Student: What are we starting from? Here are the two sequences.

The target, from Excinuclease ABC subunit A of Gammaproteobacteria: MYDAHAAIERGLSEGILDGSVSFYFGDSEHPEVLEKMGPVQSNKKTNAFNKTDAEACEWAFLGAMKALQARAKQAGANAVINIKSNYRNKEVSDNNRFECGAGTLMAGTAIKGTLAKIR

The starting minibinder: DDDFDLDEFGGNSPAAIRAYDRIIDRAEEFVRSPAFRSKKKKTARDRRDFRDVLERALQEFLDSEPGVSASVIRDARRFLRAFFRSSSRHLFNQ

Here is the predicted structure of the unmutated complex.
Amino acid sequence: MYDAHAAIERGLSEGILDGSVSFYFGDSEHPEVLEKMGPVQSNKKTNAFNKTDAEACEWAFLGAMKALQARAKQAGANAVINIKSNYRNKEVSDNNRFECGAGTLMAGTAIKGTLAKIR
Amino acid sequence: DDDFDLDEFGGNSPAAIRAYDRIIDRAEEFVRSPAFRSKKKKTARDRRDFRDVLERALQEFLDSEPGVSASVIRDARRFLRAFFRSSSRHLFNQ
């Protein structure tokens, strides 16, 4: 429901993401996979006070992506491929968007994918 | 303190997530209610009522899913405490 690529672009510009790990959503085309290094996921919830729904959701999503970046770096991966939403244990695959639930108290998102070394 | 890292909470099983979501859903319903929203000053009773809503939500979950493991129950109670603490800071102190 929310633009994943715009959020990643902001994460890069603000230093939340460092550019060392490439992210590929859904069935988006990516370079040749040299090694798949297993599944990865992150489930983040953040408070929604003093934030619009979009702000809270973007914050929760970037927290999840930062966690995926860290897991990829620890494993020696340079990419996370086939990324999809797993919010409330419902898998939703979209090449450009992520699911997020935002309320008065809490916003939450869940992201999963496959760690990989790509060419 | 604004983020809940469920990866570190240890409770990402489907059952634990259903428990967290039940607690969140009831909490959101409570804070959006006309009675709660119309109060200009929140009192200690309001804070206690909020906690009671969370505790009742957990009990409703347990009643609806009587076969869940002890670890799911533990994770749900840990989440309830952390969620109450974080939400109360914003609802009643600030």
């Amino acid at each position: 429901m929310y633009d994943a690529h715009a959020a990643i672009e902001r994460g890069l510009s603000e230093g939340i993401l460092d550019g060392s790990v490439s992210f590929y959503f859904g069935d988006s085309e990516h370079p040749e996979v040299l090694e798949k290094m297993g599944p990865v996921q992150s489930n983040k919830k953040t408070n929604a006070f003093n934030k619009t729904d979009a702000e809270a959701c973007e914050w929760a999503f970037l927290g999840a992506m930062k966690a995926l970046q860290a897991r990829a770096k620890q494993a020696g991966a340079n990419a996370v491929i086939n990324i999809k939403s797993n919010y409330r244990n419902k898998e939703v695959s979209d090449n450009n968007r992520f699911e997020c639930g935002a309320g008065t108290l809490m916003a939450g998102t869940a992201i999963k994918g496959t760690l990989a070394k790509i060419r | 303190d604004d983020d809940f890292d469920l990866d570190e909470f240890g409770g990402n099983s489907p059952a634990a997530i259903r428990a967290y979501d039940r607690i969140i859903d009831r909490a959101e319903e409570f804070v959006r209610s006309p009675a709660f929203r119309s109060k200009k000053k929140k009192t200690a009773r309001d804070r206690r009522d909020f906690r009671d809503v969370l505790e009742r939500a957990l009990q409703e979950f347990l009643d609806s899913e009587p076969g869940v493991s002890a670890s799911v129950i533990r994770d749900a109670r840990r989440f309830l405490r952390a969620f109450f603490r974080s939400s109360s800071r914003h609802l009643f102190n600030q």

Tutor: The site includes the target's strand from Q41 to N47, loops bearing F49, R88 and G103 to L105, and neighbouring M106. The binder meets it mainly with helices 1, 2 and 5. Every structure and binding change here is computed rather than measured. Each step edits the best binder so far, called the reference.

Student: In helix 2, binder V31 rests against the target's T104 and L105, and R32 hydrogen-bonds to T104. I claim that V to F at position 31 with R to T at position 32 improves binding. Do you agree?

Tutor: I disagree; predicted binding is worse. F31 keeps only L105, T32 hardly reaches T104, and binder F50 loses L105. Either the bulkier ring or the missing hydrogen bond could be responsible.

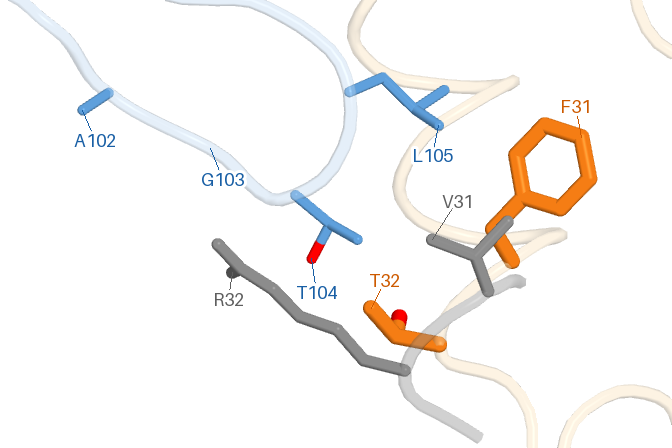
V to F at position 31 and R to T at position 32 beside target T104 and L105, with old side chains gray, new ones orange and target residues blue. Throughout, dashed lines are the polar contacts of just the one model drawn; the text follows the consensus of the predictions, so the two can differ.

Student: Also in helix 2, Y20 has no lasting contact, while D21 pairs with the target's K45 and touches R88. Which way does binding move with Y to E at position 20 and D to Y at position 21?

Tutor: Upward, in the prediction, so this becomes the reference. E20 takes over the salt bridge to target K45 and hydrogen-bonds to N43, while Y21 lies against K45, Y87 and R88. Binder D7, G11 and N12 gain hydrogen bonds to that strand, though D5 loses its bridge to target K44. The swap probably keeps the charge pairing while adding aromatic packing.

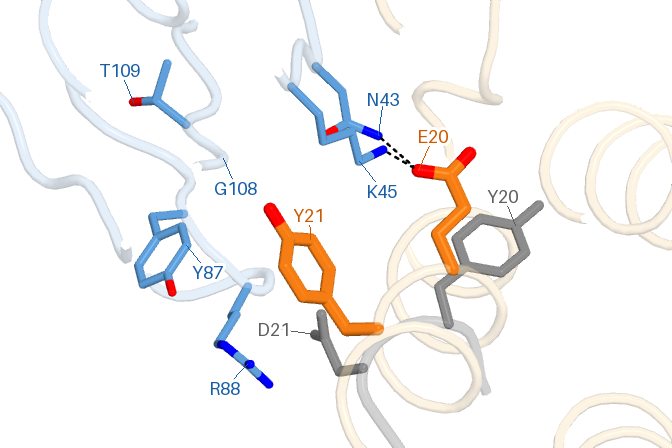
Y to E at position 20 and D to Y at position 21, with target N43, K45, Y87 and R88.

Student: Helix 1's L6 touches target K45, and helix 2's E28 hydrogen-bonds to the target backbone at T104, L105 and M106. Should I prioritize L to F at position 6 with E to R at position 28?

Tutor: No, predicted binding falls sharply. F6 moves to target W59 and G63. R28 loses the bond to L105 and brings positive charge near target R88. That backbone probably suits a carboxylate, which can accept several hydrogen bonds.

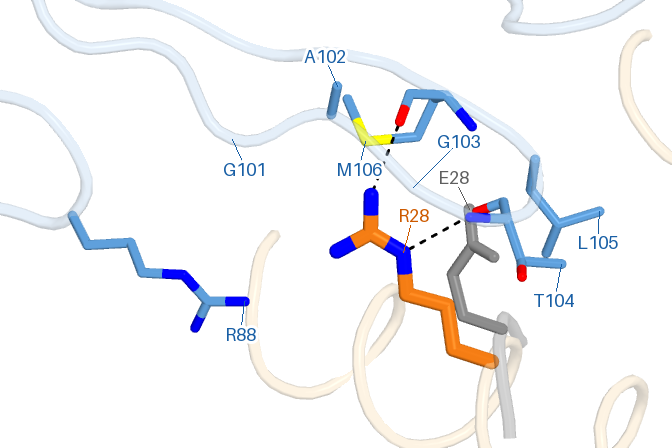
E to R at position 28, with target R88 and G103 to M106.

Student: F4, in helix 1, leans on target W59, and E28 has its backbone bonds. What's your verdict on F to I at position 4 with E to T at position 28?

Tutor: A large predicted hindrance. I4 has no stable contact, and T28 only grazes target T104 and L105. Threonine seems too short to replace glutamate's bonds, though losing the ring may also cost.

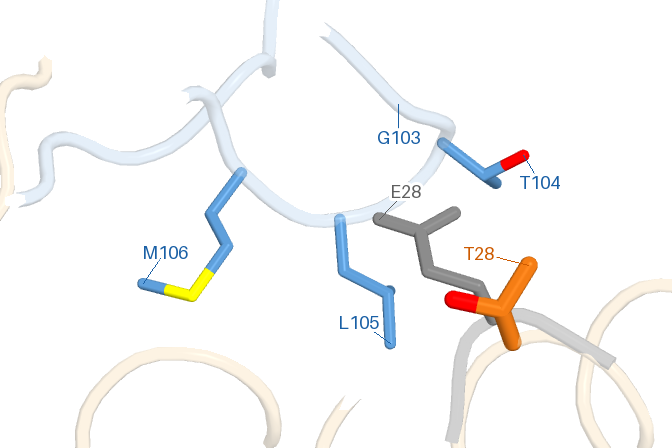
E to T at position 28, with target G103 to M106.

Student: Helix 2's D25 forms a salt bridge with target R88, and V31 touches T104 and L105. How does D to N at position 25 with V to I at position 31 fare?

Tutor: It is predicted to fare far worse. I31 keeps valine's partners, but N25 scarcely meets R88. Asparagine has aspartate's shape without its charge, so the lost pairing is the likelier cause.

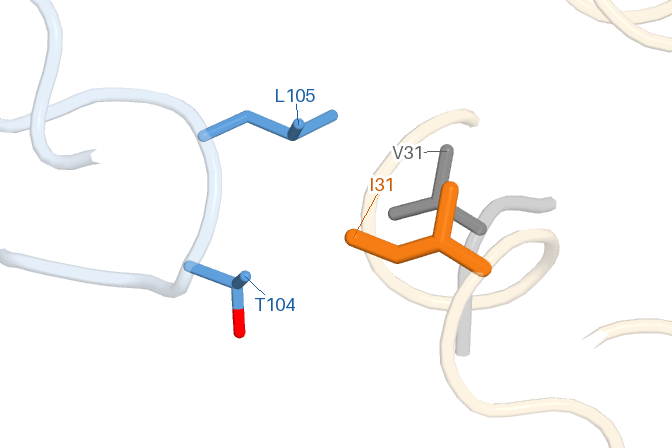
V to I at position 31, with target T104 and L105.

Student: Loop residue G11 bonds through its backbone to target N43, and helix 2's A27 just brushes L105. Suppose I say G to T at position 11 with A to Y at position 27 makes a better binder?

Tutor: I disagree; the model puts it far lower. Y27 reaches target L105, but T11 and binder N12 lose their bonds to N43, and binder E28 loses its bond to L105 while gaining one to T104. The larger side chains may disturb both areas.

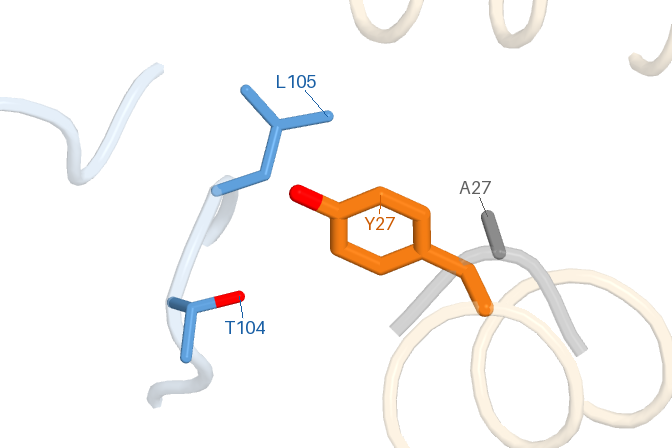
A to Y at position 27, with target T104 and L105.

Student: Y21 covers target K45, Y87 and R88, and helix 5's H90 touches F49. Where does binding go with Y to Q at position 21 and H to Y at position 90?

Tutor: Steeply downward, as modelled. Y90 still meets F49, but Q21 retains only R88, and binder D7, G11 and N12 lose hydrogen bonds to the strand. Tyrosine's broad ring may help seat the binder.

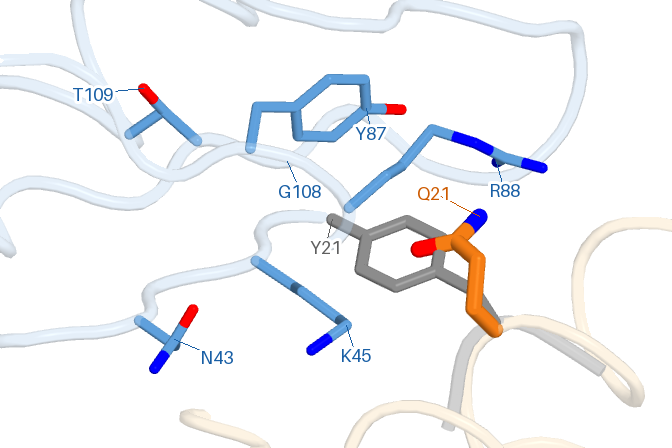
Y to Q at position 21, with target K45, Y87 and R88.

Student: E20 engages target N43 and K45, and I24, along the same helix, touches M106. Is E to R at position 20 with I to F at position 24 worth prioritizing?

Tutor: No, expected binding drops greatly. The predicted placement is too uncertain to read contacts from. Repulsion between arginine and target K45, or crowding by phenylalanine, is only a guess.

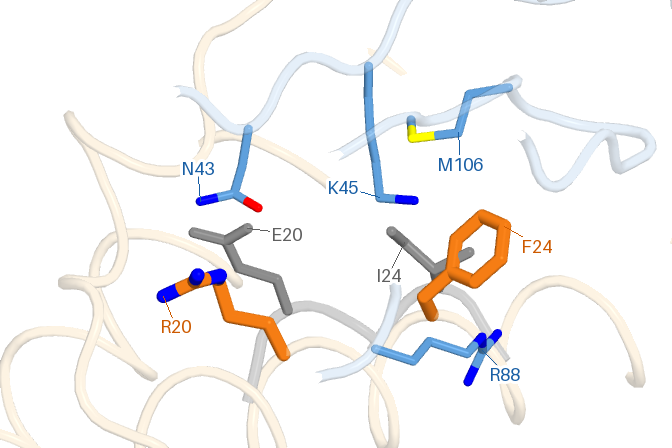
E to R at position 20 and I to F at position 24, with target N43, K45, R88 and M106.

Student: With E20 holding those partners and R32 bonded to target T104, do E to Y at position 20 and R to Y at position 32 help or hinder?

Tutor: They hinder predicted binding greatly. Y20 finds no lasting partner, Y32 only skims T104, and the strand bonds from binder D7, G11 and N12 disappear. Y21 is still present, which suggests it needs the acid beside it, though the second edit clouds that.

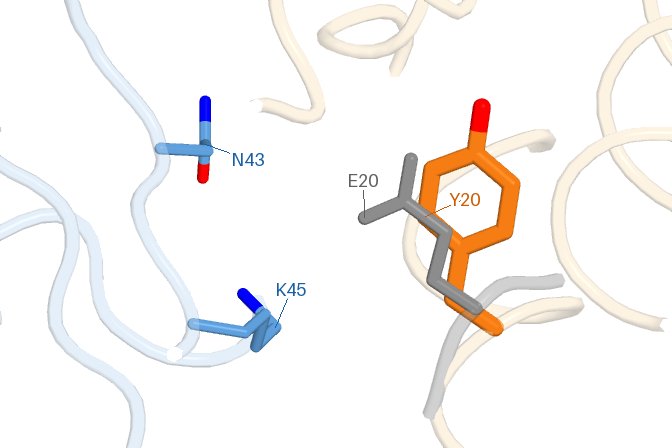
E to Y at position 20, with target N43 and K45.

Student: Helix 1's D3 pairs with target K51 and bonds through its backbone to T46; G11 bonds to N43. How does D to F at position 3 with G to A at position 11 compare?

Tutor: About equally, by prediction, so the reference stays. Neither new residue holds a contact, and binder D7 loses its bond to target K44. The contacts don't explain why this costs so little.

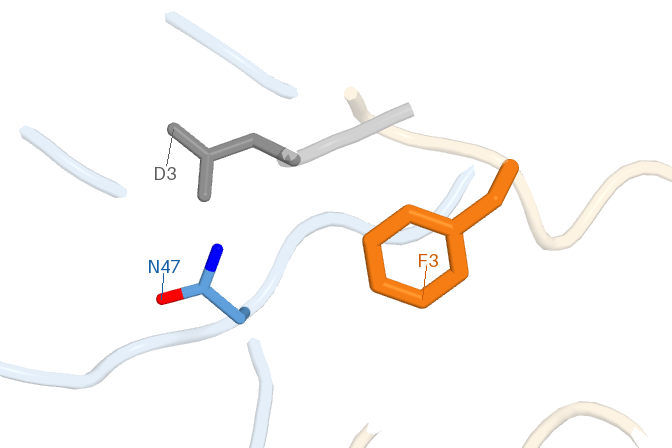
D to F at position 3 near target N47, with the old binder overlaid on the new pose.

Student: L6 touches target K45, and its neighbour D7 lies against K44, bonding through its backbone. My claim is that L to I at position 6 with D to E at position 7 binds better. Agreed?

Tutor: No, predicted binding is about equal. I6 loses steady contact and E7 only brushes target K44 and K45. These helix 1 contacts may contribute little.

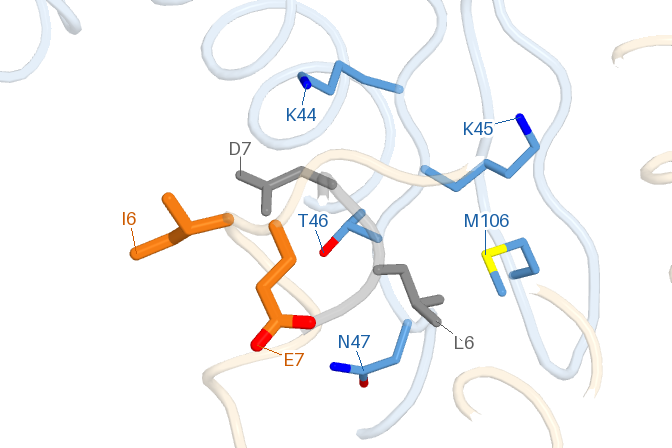
L to I at position 6 and D to E at position 7, with target K44 to N47.

Student: Loop residue N12 touches target Q41 and bonds to N43's backbone; Y21 spans K45, Y87 and R88. Which direction do N to T at position 12 and Y to D at position 21 take us?

Tutor: Downward, in the model. T12 loses the bond. D21 forms salt bridges with target K45 and R88 but misses Y87, and binder I17 loses R88 and N89. Extra charge pairs apparently cannot cover those losses.

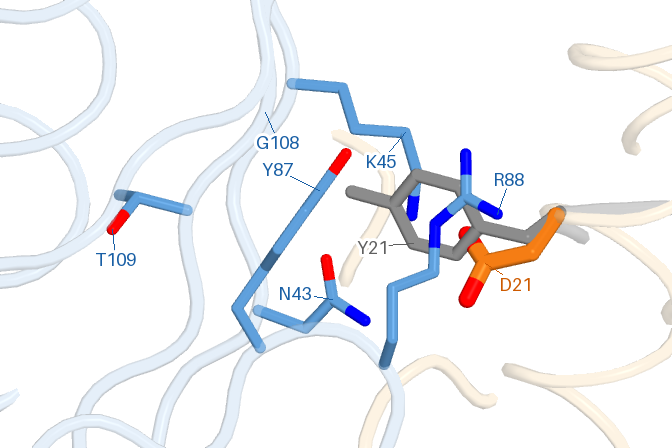
Y to D at position 21, with target K45, Y87 and R88.

Student: Given Y21's same partners and H90 against target F49, should I favor Y to N at position 21 with H to Q at position 90?

Tutor: No, predicted binding falls. Q90 keeps F49, but N21 touches only R88, and binder D7 and G11 lose their strand bonds. Again, a smaller polar side chain seems a poor substitute for the ring.

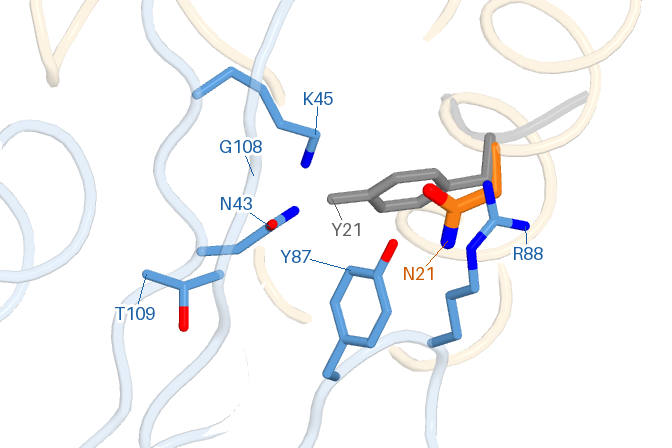
Y to N at position 21, with target K45, Y87 and R88.

Student: D7 holds target K44, and N12 holds Q41 and N43. What's the verdict on D to Q at position 7 with N to D at position 12?

Tutor: A predicted help, and the new reference. Q7 keeps K44 and adds a hydrogen bond to target W59's backbone. D12 keeps N43, adds a backbone bond to Q41 and touches S42. Glutamine offers reach and a hydrogen-bond donor, while aspartate may fit the strand more closely. Either could account for the gain.

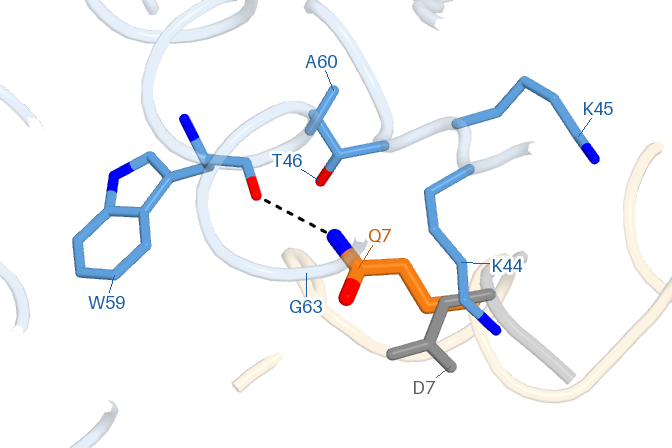
D to Q at position 7, with target K44, W59, A60 and G63.

Student: D25 still pairs with target R88, and V31 meets T104 and L105. How does D to M at position 25 with V to I at position 31 fare?

Tutor: Far worse, as computed. I31 keeps both contacts, while M25 hardly meets R88. Losing the acid again looks costly, but both uncharged replacements come with I31, so I can't clear isoleucine.

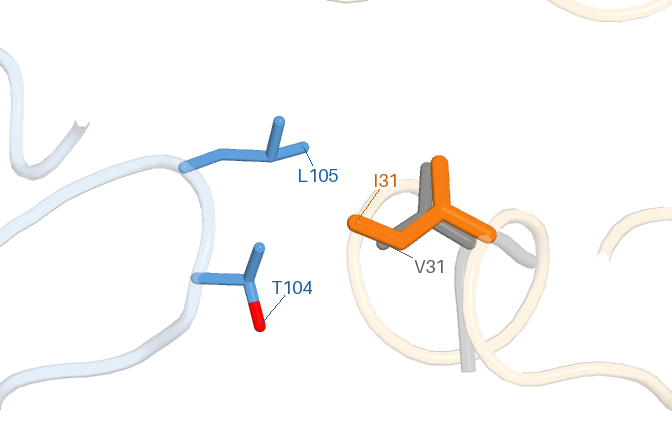
V to I at position 31, with target T104 and L105.

Student: F4 rests on target W59, and D12 bonds to Q41 and N43. I propose that F to E at position 4 with D to I at position 12 improves binding. Do you agree?

Tutor: I disagree; it is predicted to bind worse. E4 only grazes target T46 and W59, and I12 touches Q41 without either hydrogen bond. Lost aromatic packing and lost polar bonds may both contribute.

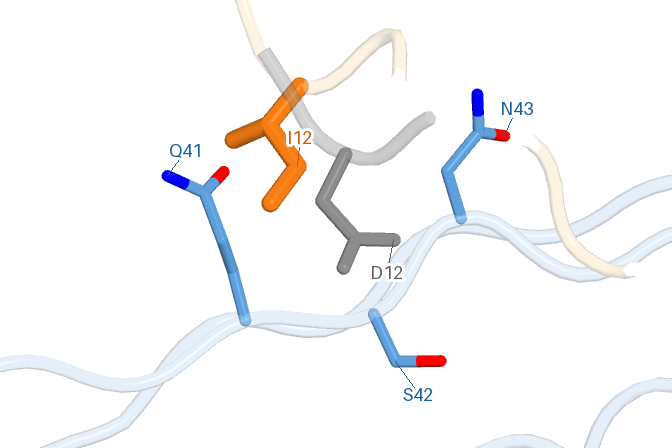
D to I at position 12, with target Q41, S42 and N43.

Student: Helix 2's I17 nestles against target N43, R88 and N89, and helix 5's L91 against F49 and L105. Where does binding go with I to K at position 17 and L to V at position 91?

Tutor: The prediction goes down. K17 gains hydrogen bonds to target N89 and N86's backbone but leaves R88, and the shorter V91 loses L105. The new bonds apparently don't repay the lost nonpolar packing.

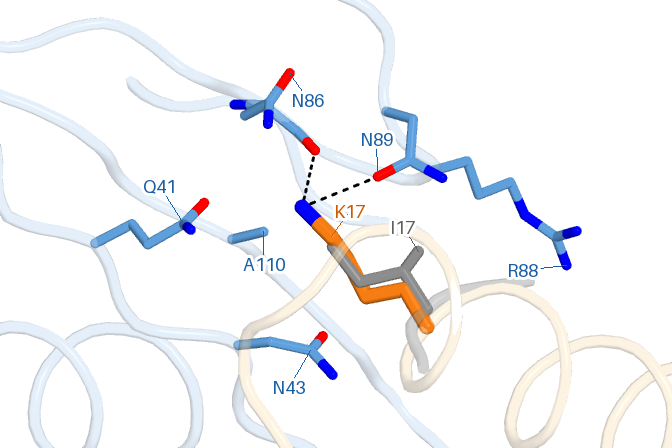
I to K at position 17, with target N43, N86, R88 and N89.

Student: D12 has its strand bonds, and helix 5's F83 covers target L105 and M106. Should I prioritize D to V at position 12 with F to R at position 83?

Tutor: No, predicted binding falls a long way, and the binder shifts. V12 has no stable contact, R83 keeps only M106, and binder Q7 leaves target K44. Valine's side chain cannot hydrogen-bond, and arginine probably suits that greasy patch poorly.

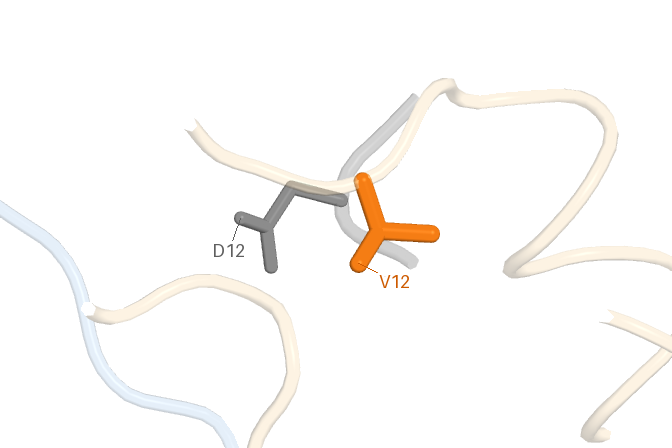
D to V at position 12, with the old binder overlaid on the new pose and no target residue close enough to draw.

Student: Which design comes out best overall?

Tutor: The one carrying Q7, D12, E20 and Y21. Its modelled interface is confident, and it is predicted to bind far better than the start.

Its sequence: DDDFDLQEFGGDSPAAIRAEYRIIDRAEEFVRSPAFRSKKKKTARDRRDFRDVLERALQEFLDSEPGVSASVIRDARRFLRAFFRSSSRHLFNQ

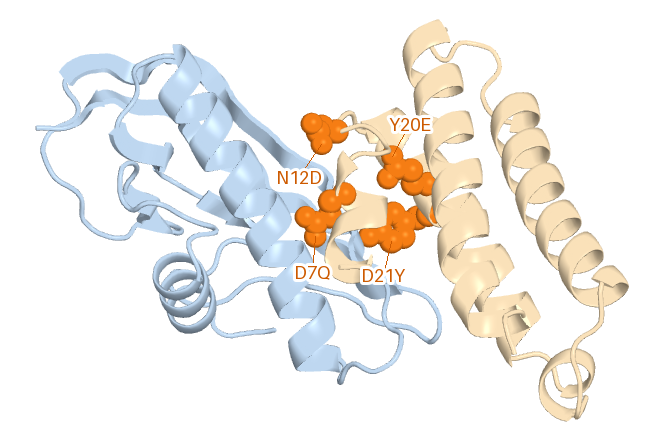
The final complex, with the target pale blue, the binder pale orange and side chains that differ from the start as orange spheres.

Student: So what does this target want from a binder?

Tutor: The edits come in pairs, so individual roles are inferred. The predictions favor acids at binder position 20, facing target K45 and N43, at 25, facing R88, and at 28, facing the backbone from T104 to M106. They favor tyrosine at 21 against target Y87 and R88, and glutamine at 7 with aspartate at 12 along the strand.

They also favor keeping the binder's nonpolar contacts: I17 by the target's R88 loop, F4 on W59, and I24, V31, F83 and L91 around L105 and M106. Binder positions 3 and 11 tolerate some change, as do 6 and 7. The things to avoid are removing those acids, putting positive charge at 20, 28 or 83, shrinking the ring at 21, and placing branched side chains at 12.